Shaping a Minibinder Against a CopG Domain Protein

A tyrosine on one of the target's helices lies at the heart of this site, touched by side chains from several strands of the starting binder. The target is a ribbon-helix-helix CopG domain-containing protein from Bacillales, and the binder is a 63-residue minibinder.

Target sequence: MKELTFKSYDQFLQFNEHKAMEKAIMKGLQGDELVKFKLEFLQRAKTMWKEYDCDLWIQKHGYVIINVWKDGSGKRKVTRGRPKKLDSEKYLHTVHVRLDEETYRQLTNHCQENQIDVSEAIRVLIKTL

Starting design: SIEYYVFMAGKWRRAERWEEYDEEDGARIIVYEFRSDSNNPYQLRIREVNGEPRVSLAVEDPD

The two are predicted to dock like this:
């Protein structure tokens, strides 16, 4: 995977405009075909930016990290591995929270649908902060 | 069967979930793959490094 980091929408658009031109040249496109390809490429990039909610990522973190792959590295692999448990991610601390009914129901429905316990669901959500 | 969901762009989206391990350092990577409104395969990737999660997005480069 190629890892790309963007700090703004303008930076993302400039990168993708350059990338679209590179690809058009490698495909030997000229004239109207080149113009059409670039417009379609940029439109797909703009759609992806919106569908990933990348403005929110930048608002929260100051950047967004986008990995791009062509070599199948993003495809699900058949694995034999169990989790490598080196320096145990042991859960040494306990917290107590109170949730309103709506929040509790959303959490428990999520846990049931994904067959994970509440602690795992909370840990995953916290890691996305 | 188990179904997973991610919250993306204002709604819960059905996702496939699997785990990967980085060959260099053994870091656990949790992958959620879902479909966008335009039916493109998108991924959230959560890498655990030194107890700190690193979240990134992933997409296939269309040829």
């Amino acid at each position: 995977m190629k890892e790309l980091t963007f700090k703004s929408y303008d930076q993302f658009l400039q990168f993708n405009e350059h990338k679209a031109m590179e690809k058009a040249i490698m495909k030997g496109l000229q004239g109207d075909e080149l113009v059409k390809f670039k417009l379609e490429f940029l439109q797909r990039a703009k759609t992806m930016w919106k569908e990933y909610d990348c403005d929110l990522w930048i608002q929260k973190h100051g950047y967004v990290i986008i990995n791009v792959w062509k070599d199948g590295s993003g495809k699900r692999k058949v694995t034999r591995g169990r989790p490598k448990k080196l320096d145990s991610e042991k859960y040494l601390h306990t917290v107590h929270v109170r949730l309103d009914e709506e929040t509790y129901r959303q959490l428990t429905n999520h846990c049931q649908e994904n067959q994970i316990d509440v602690s795992e669901a909370i840990r995953v959500l916290i890691k996305t902060l | 069967s188990i179904e997973y969901y991610v919250f993306m762009a204002g709604k819960w989206r059905r996702a496939e979930r699997w785990e990967e391990y980085d060959e260099e350092d053994g870091a656990r990577i949790i992958v959620y793959e879902f479909r966008s409104d335009s039916n493109n395969p998108y991924q959230l990737r959560i890498r655990e490094v030194n107890g700190e999660p690193r979240v990134s997005l992933a997409v296939e480069d269309p040829d």

That tyrosine is the target's Tyr52, and Met48 and Glu51 share its helix. Nearby, the binder's sixth strand pairs with the target backbone at Ile65, Asn67 and Trp69. All structures and outcomes here are computed predictions, not measurements. Each round makes replacements in the best design so far, called the baseline.

Problem 1. Characterise the effect of V59Y/D61Y on binding to the target.

Solution. Favourable: predicted binding improves, and this becomes the baseline. Both positions lie on the binder's sixth strand and keep their backbone pairing as the pose shifts. Where valine touched the target's Met48, Tyr59 also reaches Ala45 and Val68 and hydrogen-bonds to the Ala45 backbone. Position 61 trades a salt bridge with the target's Lys23 for packing that takes in Phe15, Lys19 and Phe41. The rings probably bury more nonpolar surface, though neither can be credited alone.

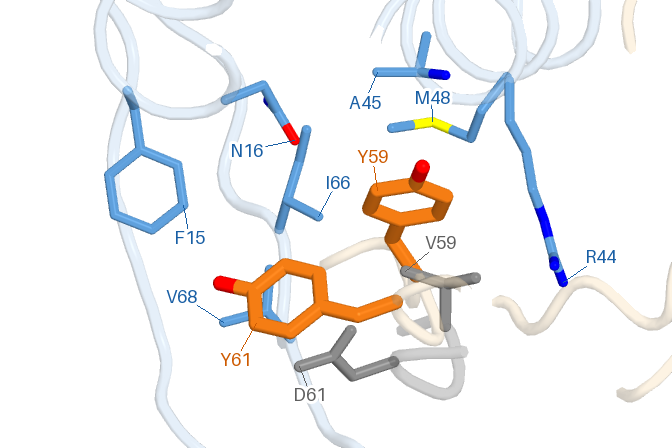
V59Y/D61Y near the target's Phe15, Ala45, Met48 and Val68, with old side chains gray, new ones orange and target residues blue. The close-ups each come from a single predicted structure, whose polar contacts are dashed; the description keeps to bonds found in a majority of the models.

Problem 2. In the computational model, does S38R/A58I/Y59L tighten or loosen the complex?

Solution. It loosens the modelled complex greatly, leaving no reliable placement for the binder. In the baseline, loop residue Ser38 hydrogen-bonds to the target's Glu51, and Ala58 rests against the target's Trp69. Larger side chains may crowd both spots, while leucine at 59 lacks tyrosine's reach.

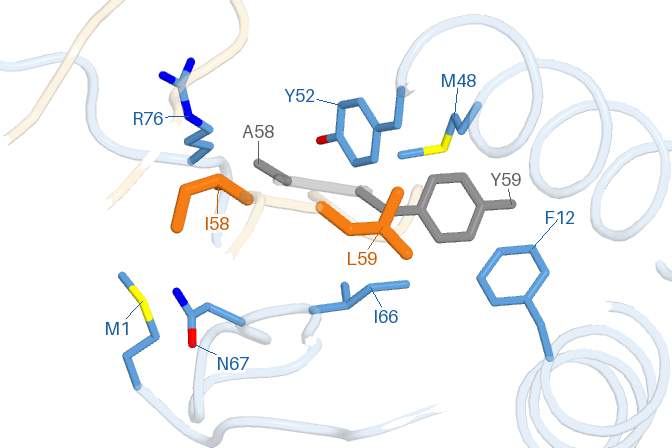
Y59L and A58I with the target's Met48, Tyr52, Ile66 and Asn67.

Problem 3. Does E3R/E60P make this a better binder?

Solution. No, it is predicted to be a worse one. Binder loop position 3 makes no lasting contact either way, and Pro60 touches the target's Trp69 as glutamate did. But the pose shifts, and despite new contacts elsewhere, the binder's Leu57 loses a hydrogen bond to the target's Asn67 and its Tyr59 leaves the target's Val68. Proline may distort the pairing strand.

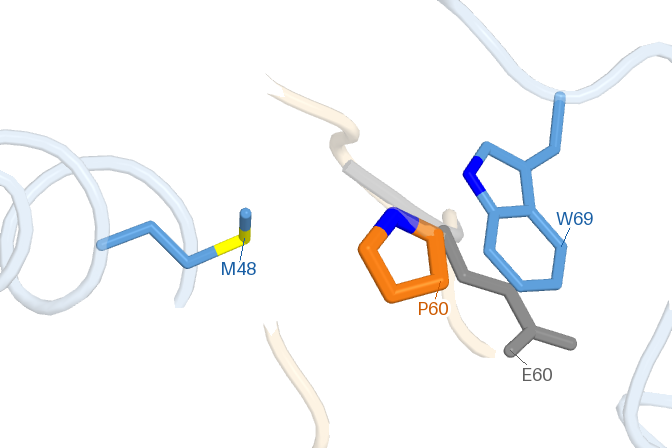
E60P beside the target's Met48 and Trp69, with the old binder laid onto the new pose.

Problem 4. Compared with the baseline, does the Y21E/F34Y/D37Y/Y61Q version have improved binding?

Solution. No, predicted binding declines sharply, and the new arrangement is too uncertain to read. The binder's Tyr21 lay against the target's Arg82, its Phe34 against Tyr52, and its Tyr61 against the patch around Phe41, while its Asp37 only grazed Glu51. With several aromatic contacts altered together, the cause stays open.

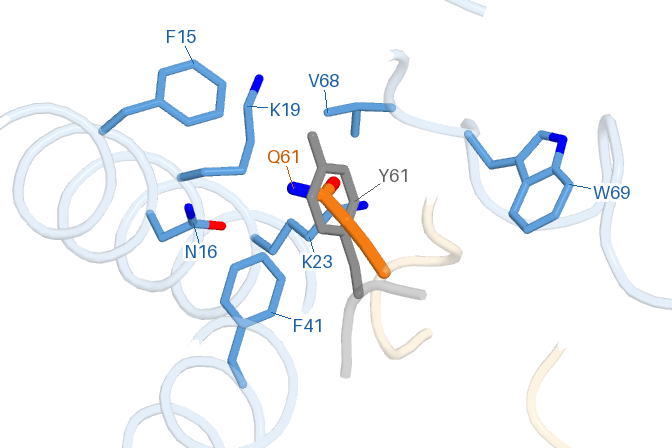
Y61Q among the target's Phe15, Lys19, Phe41 and Val68.

Problem 5. How would you describe the impact of W18Q/Y59E on binding?

Solution. Strongly negative, the model predicts, and it settles on no convincing complex. The binder gives up the third-strand ring that met the target's Arg76 and the sixth-strand ring that met Ala45, Met48 and Val68. Burying a charged glutamate among those nonpolar residues would probably be costly.

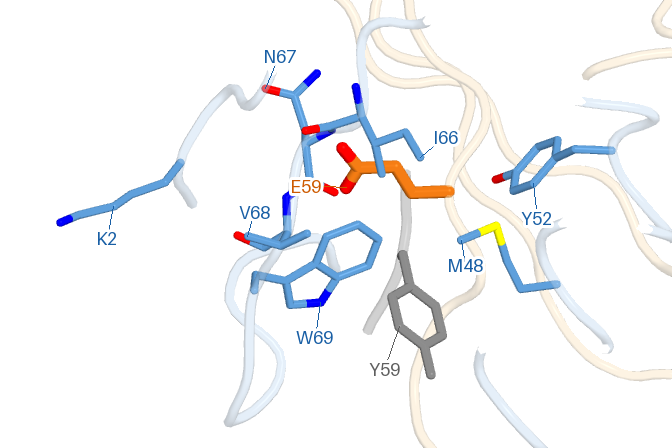
Y59E, overlaid on the earlier pose, near the target's Met48, Tyr52 and Val68.

Problem 6. Characterise the effect of E16A/E19Y/Y42Q/L57N on binding.

Solution. Very unfavourable: predicted binding suffers badly, with no trustworthy structure to inspect. The binder's Glu16 and Glu19 were marginal contacts, but its fifth-strand Tyr42 covered the target's Met48, Glu51 and Tyr52, and its Leu57 nestled against the target's Tyr52, Trp57 and Val64. Polar amides are plausibly poor substitutes on this largely hydrophobic surface.

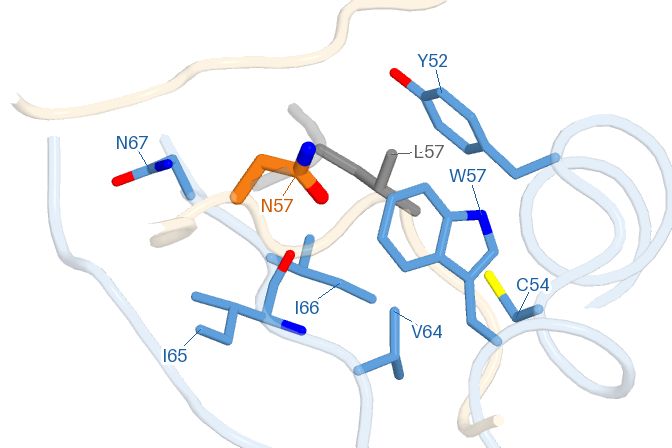
L57N, overlaid on the earlier pose, near the target's Tyr52, Trp57 and Val64.

Problem 7. In the model, does Y42L/P53T/Y59F tighten or loosen the complex?

Solution. It loosens the predicted complex greatly. The binder's Leu42 keeps tyrosine's packing partners but cannot hydrogen-bond to the target's Glu51. Phe59 loses the bond to the target's Ala45 and lies toward Phe12, Tyr52 and Ile66, and backbone pairing disappears at binder positions 59 and 61. Thr53 gains a contact with the target's Lys127, but the lost hydrogen bonds seem to outweigh it.

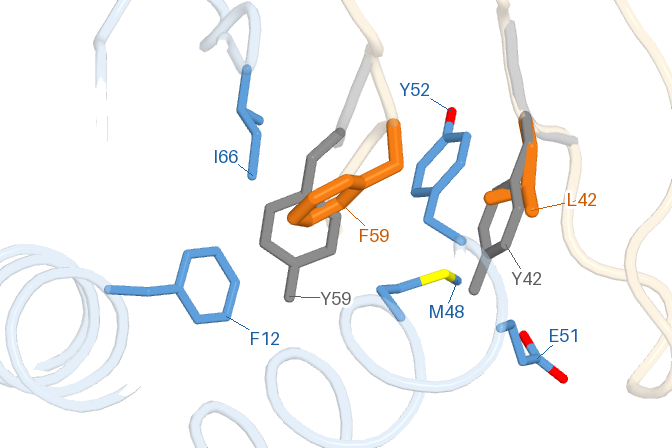
Y59F and Y42L with the target's Phe12, Met48, Glu51 and Tyr52, the old binder laid onto the new pose.

Problem 8. Does Y42L/E52K/E60P/Y61F make this a better binder?

Solution. No, a far worse one by prediction, and its position on the target is unresolved. The binder's Glu52 had no regular partner. Likelier causes are leucine at 42, which forfeits the hydrogen bond to the target's Glu51, and proline within the pairing strand. The effect of removing the hydroxyl at 61 cannot be separated out.

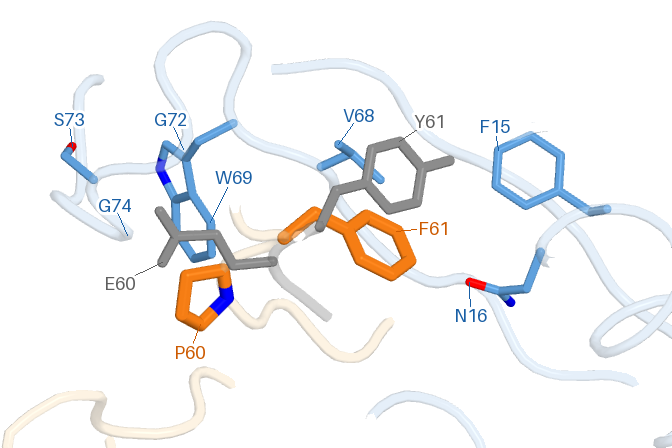
Y61F and E60P near the target's Phe15, Val68 and Trp69.

Problem 9. Set against the baseline, does the E19F/Y61Q version bind better?

Solution. No, predicted binding is on a par, so the baseline stays. The binder's Phe19 finds no stable partner, while Gln61 keeps the target's Phe41 and Val68 but loses tyrosine's other contacts. The pose shifts, adding packing on the target's Ile66, Asn67 and Trp69 and breaking the bond from binder Tyr59 to Ala45. Apparently neither that bond nor a ring at 61 is indispensable.

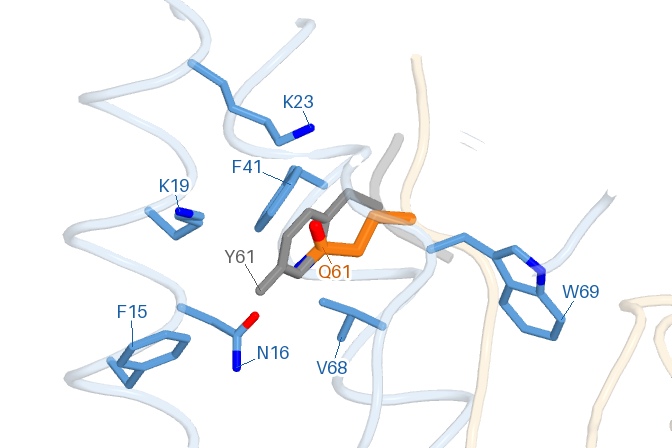
Y61Q with the target's Lys19, Lys23, Phe41 and Val68.

Problem 10. How would you describe the impact of Y42L/E60P on binding?

Solution. Strongly negative in the prediction, which offers no dependable docking. The binder's Tyr42 hydrogen-bonded to the target's Glu51, and its Glu60 leaned on Trp69. Proline at 60 came with a milder decline in round 3, which suggests that leucine at 42 adds harm of its own.

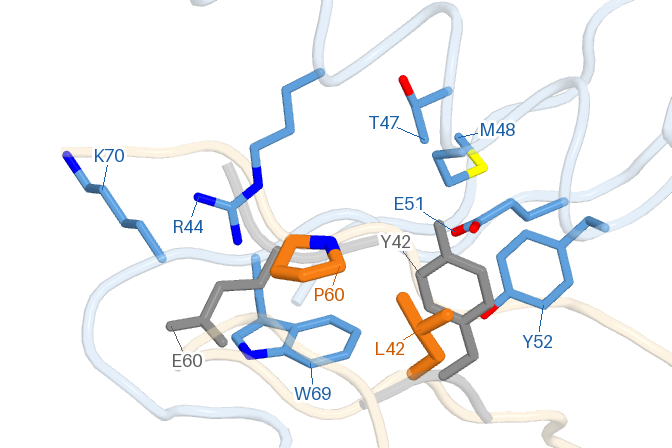
Y42L/E60P, overlaid on the earlier pose, near the target's Met48, Glu51, Tyr52 and Trp69.

Problem 11. Characterise the effect of S36Y/S38K/R54K/Y59Q on binding.

Solution. Very unfavourable: computed binding falls steeply. Binder positions 36 and 38 let go of the target's Glu51, and in the shifted pose Tyr42 loses its hydrogen bond there too, although Arg13 gains a salt bridge to it. Lys54 preserves arginine's contacts with the target's Glu3 and Ile65. Gln59 keeps the backbone pairing but leaves the target's Ala45 and Val68. Either set of losses could explain the fall.

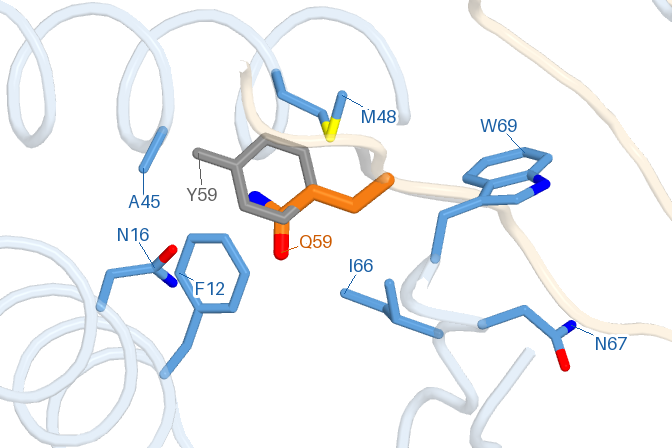
Y59Q near the target's Phe12, Ala45 and Met48, with the old binder laid onto the new pose.

Problem 12. In the model, does W18R/Y21I/S36D/Y59P tighten or loosen the complex?

Solution. The modelled complex is much looser, and its geometry is uncertain. Proline at binder position 59 lacks the amide hydrogen used in strand pairing, and Asp36 would put a negative charge beside the target's Glu51. The third-strand rings that touched the target's Arg76 and Arg82 are gone as well.

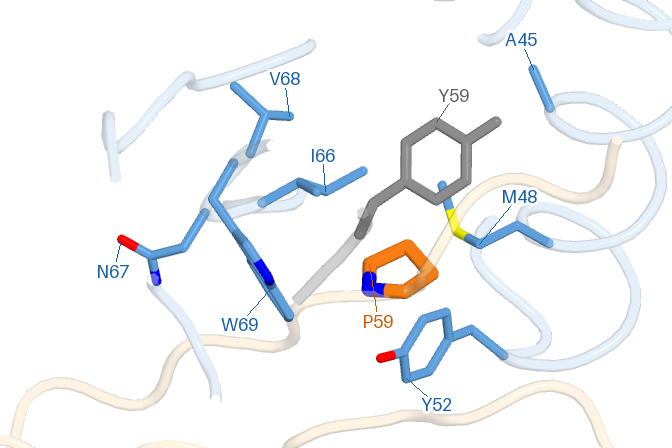
Y59P, overlaid on the earlier pose, beside the target's Met48, Asn67 and Trp69.

Problem 13. Does Y21F/E60S/D63Y make this a better binder?

Solution. No, the prediction is a much worse one, without a credible bound structure. The binder's Tyr21 touched the target's Arg82, and its terminal Asp63 only brushed Lys27 and Phe37. Serine at 60 may be too short to cover the target's Trp69, but these contacts do not readily explain so large a drop.

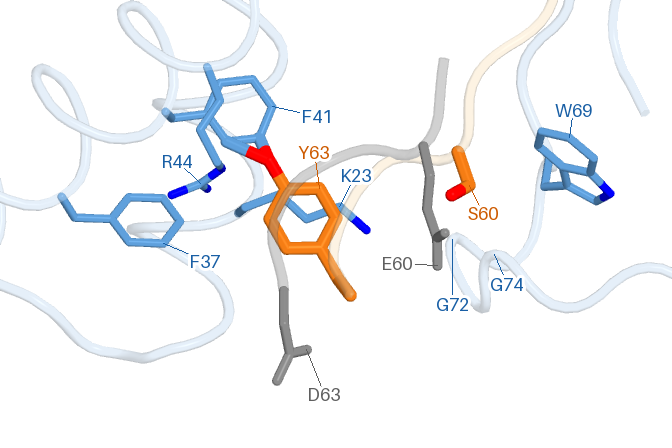
E60S and D63Y with the target's Phe37, Phe41 and Trp69.

Problem 14. Compared with the baseline, does the E3R/W18Y/R45E/P53S version have improved binding?

Solution. Yes, predicted binding improves, and all four replacements enter the baseline. On the binder's fifth strand, Arg45 lay against the target's Met1 and Asn67, whereas Glu45 hydrogen-bonds to Asn67 and forms salt bridges with Lys75 and Arg76. Position 18 moves from the target's Arg76 to Arg80, while positions 3 and 53 remain without steady partners. The binder's Glu20 also bridges to Arg76, and its Tyr21 and Glu23 pair with the target backbone at Thr79 and Lys77. An acid plausibly suits this basic stretch, though R45E is never tested alone.

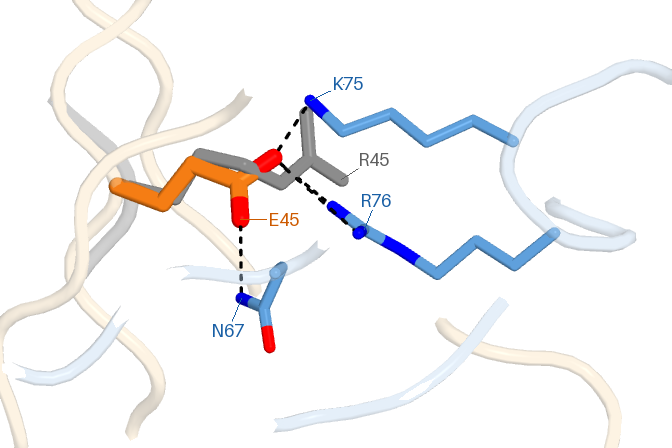
R45E with the target's Asn67, Lys75 and Arg76, the old binder laid onto the new pose.

Problem 15. How would you describe the impact of E20D/Y21A/V31I/L57I on binding?

Solution. Negative, according to the model. The binder's shorter Asp20 loses the salt bridge to the target's Arg76, and the pairing with Thr79 and Lys77 comes apart, although binder Ile31 now touches Arg76 and Val78. Ile57 keeps its backbone bonds and the target's Tyr52, but exchanges Trp57 and Val64 for Ile66. Both reach and branching may matter, even in conservative replacements.

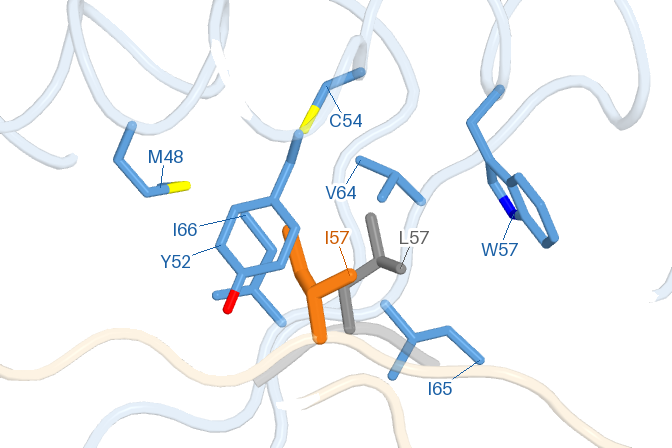
L57I among the target's Tyr52, Trp57, Val64 and Ile66.

Problem 16. Characterise the effect of I2P/Y42R/V55P on binding.

Solution. Favourable: predicted binding improves, and the baseline takes all three. The binder's Arg42 still lies along the target's Met48 and Tyr52, and turns the hydrogen bond with Glu51 into a salt bridge. A long nonpolar stem with a charged tip seems to suit this mixed surface. The prolines may contribute too: in a loop, Pro2 newly touches the target's Asp87, and on the sixth strand, Pro55 keeps valine's contact with the target's Trp57.

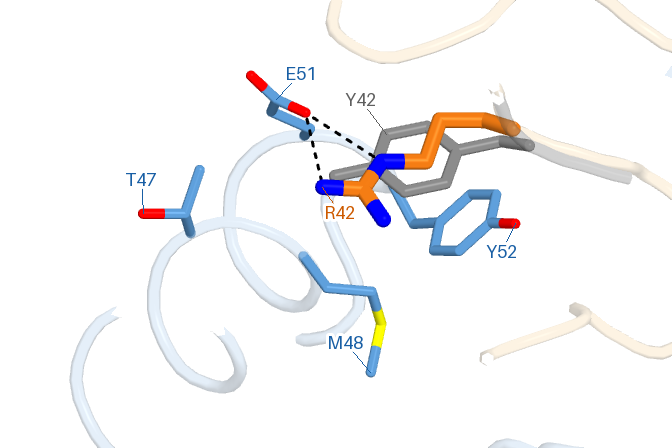
Y42R beside the target's Thr47, Met48, Glu51 and Tyr52.

Problem 17. In the model, does V6L/A9Y/D22Y tighten or loosen the complex?

Solution. It loosens the computed complex severely, and no clear binding mode emerges. The binder's first-strand Val6 had no lasting contact, its loop residue Ala9 skimmed the target near Glu51, and its third-strand Asp22 skimmed Arg76 to Val78. Added bulk or the lost negative charge might be responsible, but such faint contacts settle nothing.

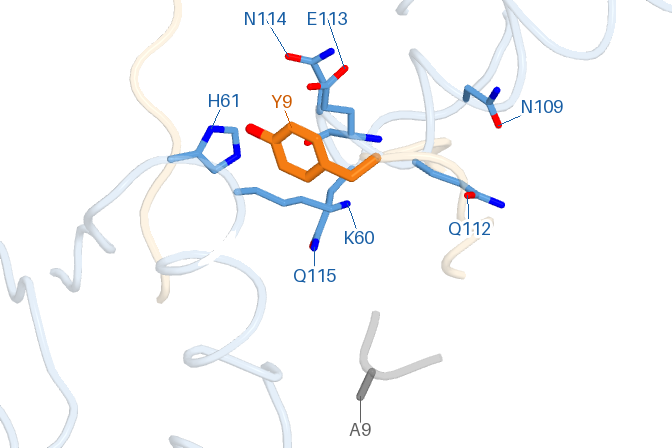
A9Y, overlaid on the earlier pose, near the target's Lys60, His61 and Gln112.

Problem 18. Does Y18R/Y21I/E60D make this a better binder?

Solution. No, it is expected to be a worse one. The binder's Arg18 finds no partner, and its Ile21 loses the backbone pairing with the target's Thr79. Asp60 turns from the target's Trp69 and Asp71 to Gly74, while neighbouring Tyr59 loses its hold on the target's Val68 and Trp69. The shorter acid may pull this end of the strand out of line.

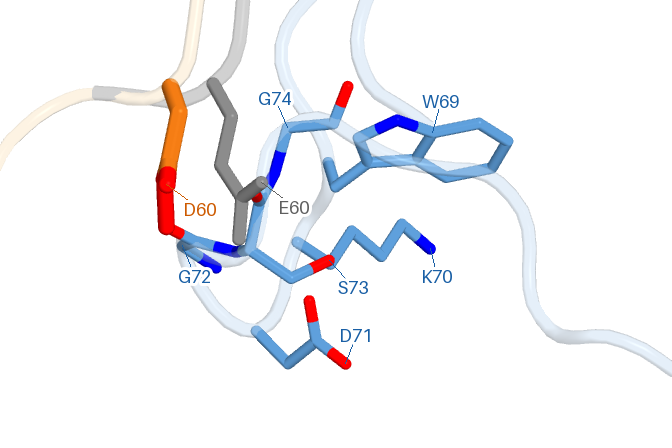
E60D with the target's Trp69, Asp71 and Gly74.

Problem 19. Relative to the baseline, does the M8V/F34Y/D63L version bind better?

Solution. No, modelled binding declines heavily, and the binder cannot be placed with confidence. Its Asp63 was peripheral, but Met8 and Phe34, on the first and fourth strands, both pressed on the target's Tyr52. Valine may fall short of that ring, and an added hydroxyl at 34 may not fit beside it.

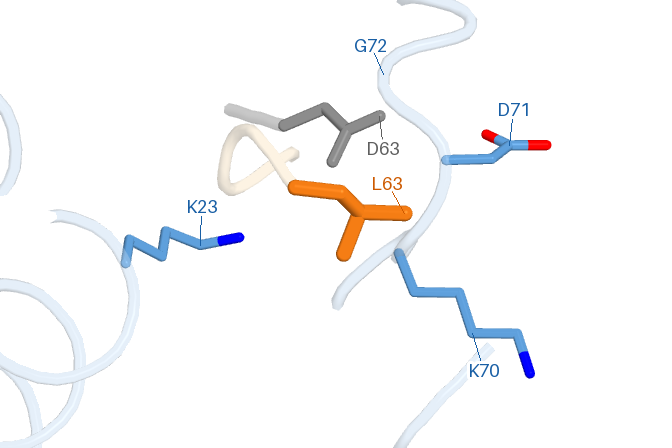
D63L near the target's Lys23, Lys70 and Asp71.

The best design is therefore the one from round 16, which carries the replacements of rounds 1, 14 and 16. It is predicted to bind far better than the start, with a confidently modelled interface.

Final design: SPRYYVFMAGKWRRAERYEEYDEEDGARIIVYEFRSDSNNPRQLEIREVNGESRPSLAYEYPD

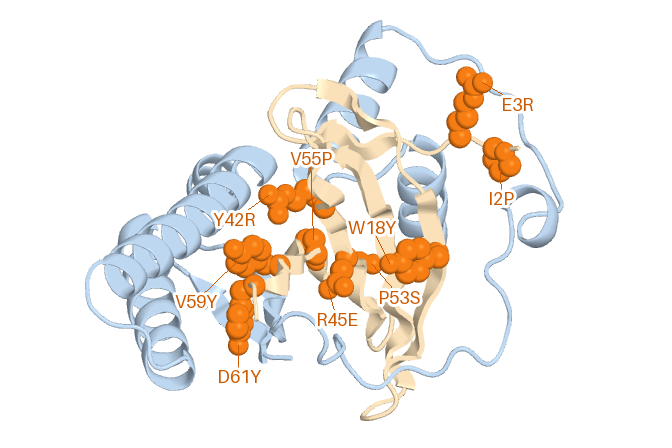
The whole final complex, with the target pale blue, the binder pale orange and side chains that differ from the start as orange spheres.

What, then, does this target want? Replacements always came in groups, so each preference is an inference. The predictions favor a binder strand paired with the target from Ile65 to Asp71, carrying leucine at 57 against the target's Tyr52, Trp57 and Val64, and tyrosine at 59 against Ala45, Met48 and Val68. Glutamate at 60 lies on the target's Trp69, and position 61 takes tyrosine, though glutamine can be tolerated.

Along the target's helix, they favor the binder's Met8 and Phe34 on Tyr52, small serines at 36 and 38 bonding to Glu51, and a side chain at 42 that both packs and engages Glu51, as arginine and tyrosine do. Facing the target's Arg76, they favor glutamates at binder positions 20 and 45, with backbone pairing from 21 and 23.

The designs predicted to fare worse mark what to avoid in the binder: giving up Tyr59, putting proline at 59 or 60, shortening Glu20 or Glu60, replacing Tyr21, Phe34 or Leu57, and stripping away the polar partners of the target's Glu51.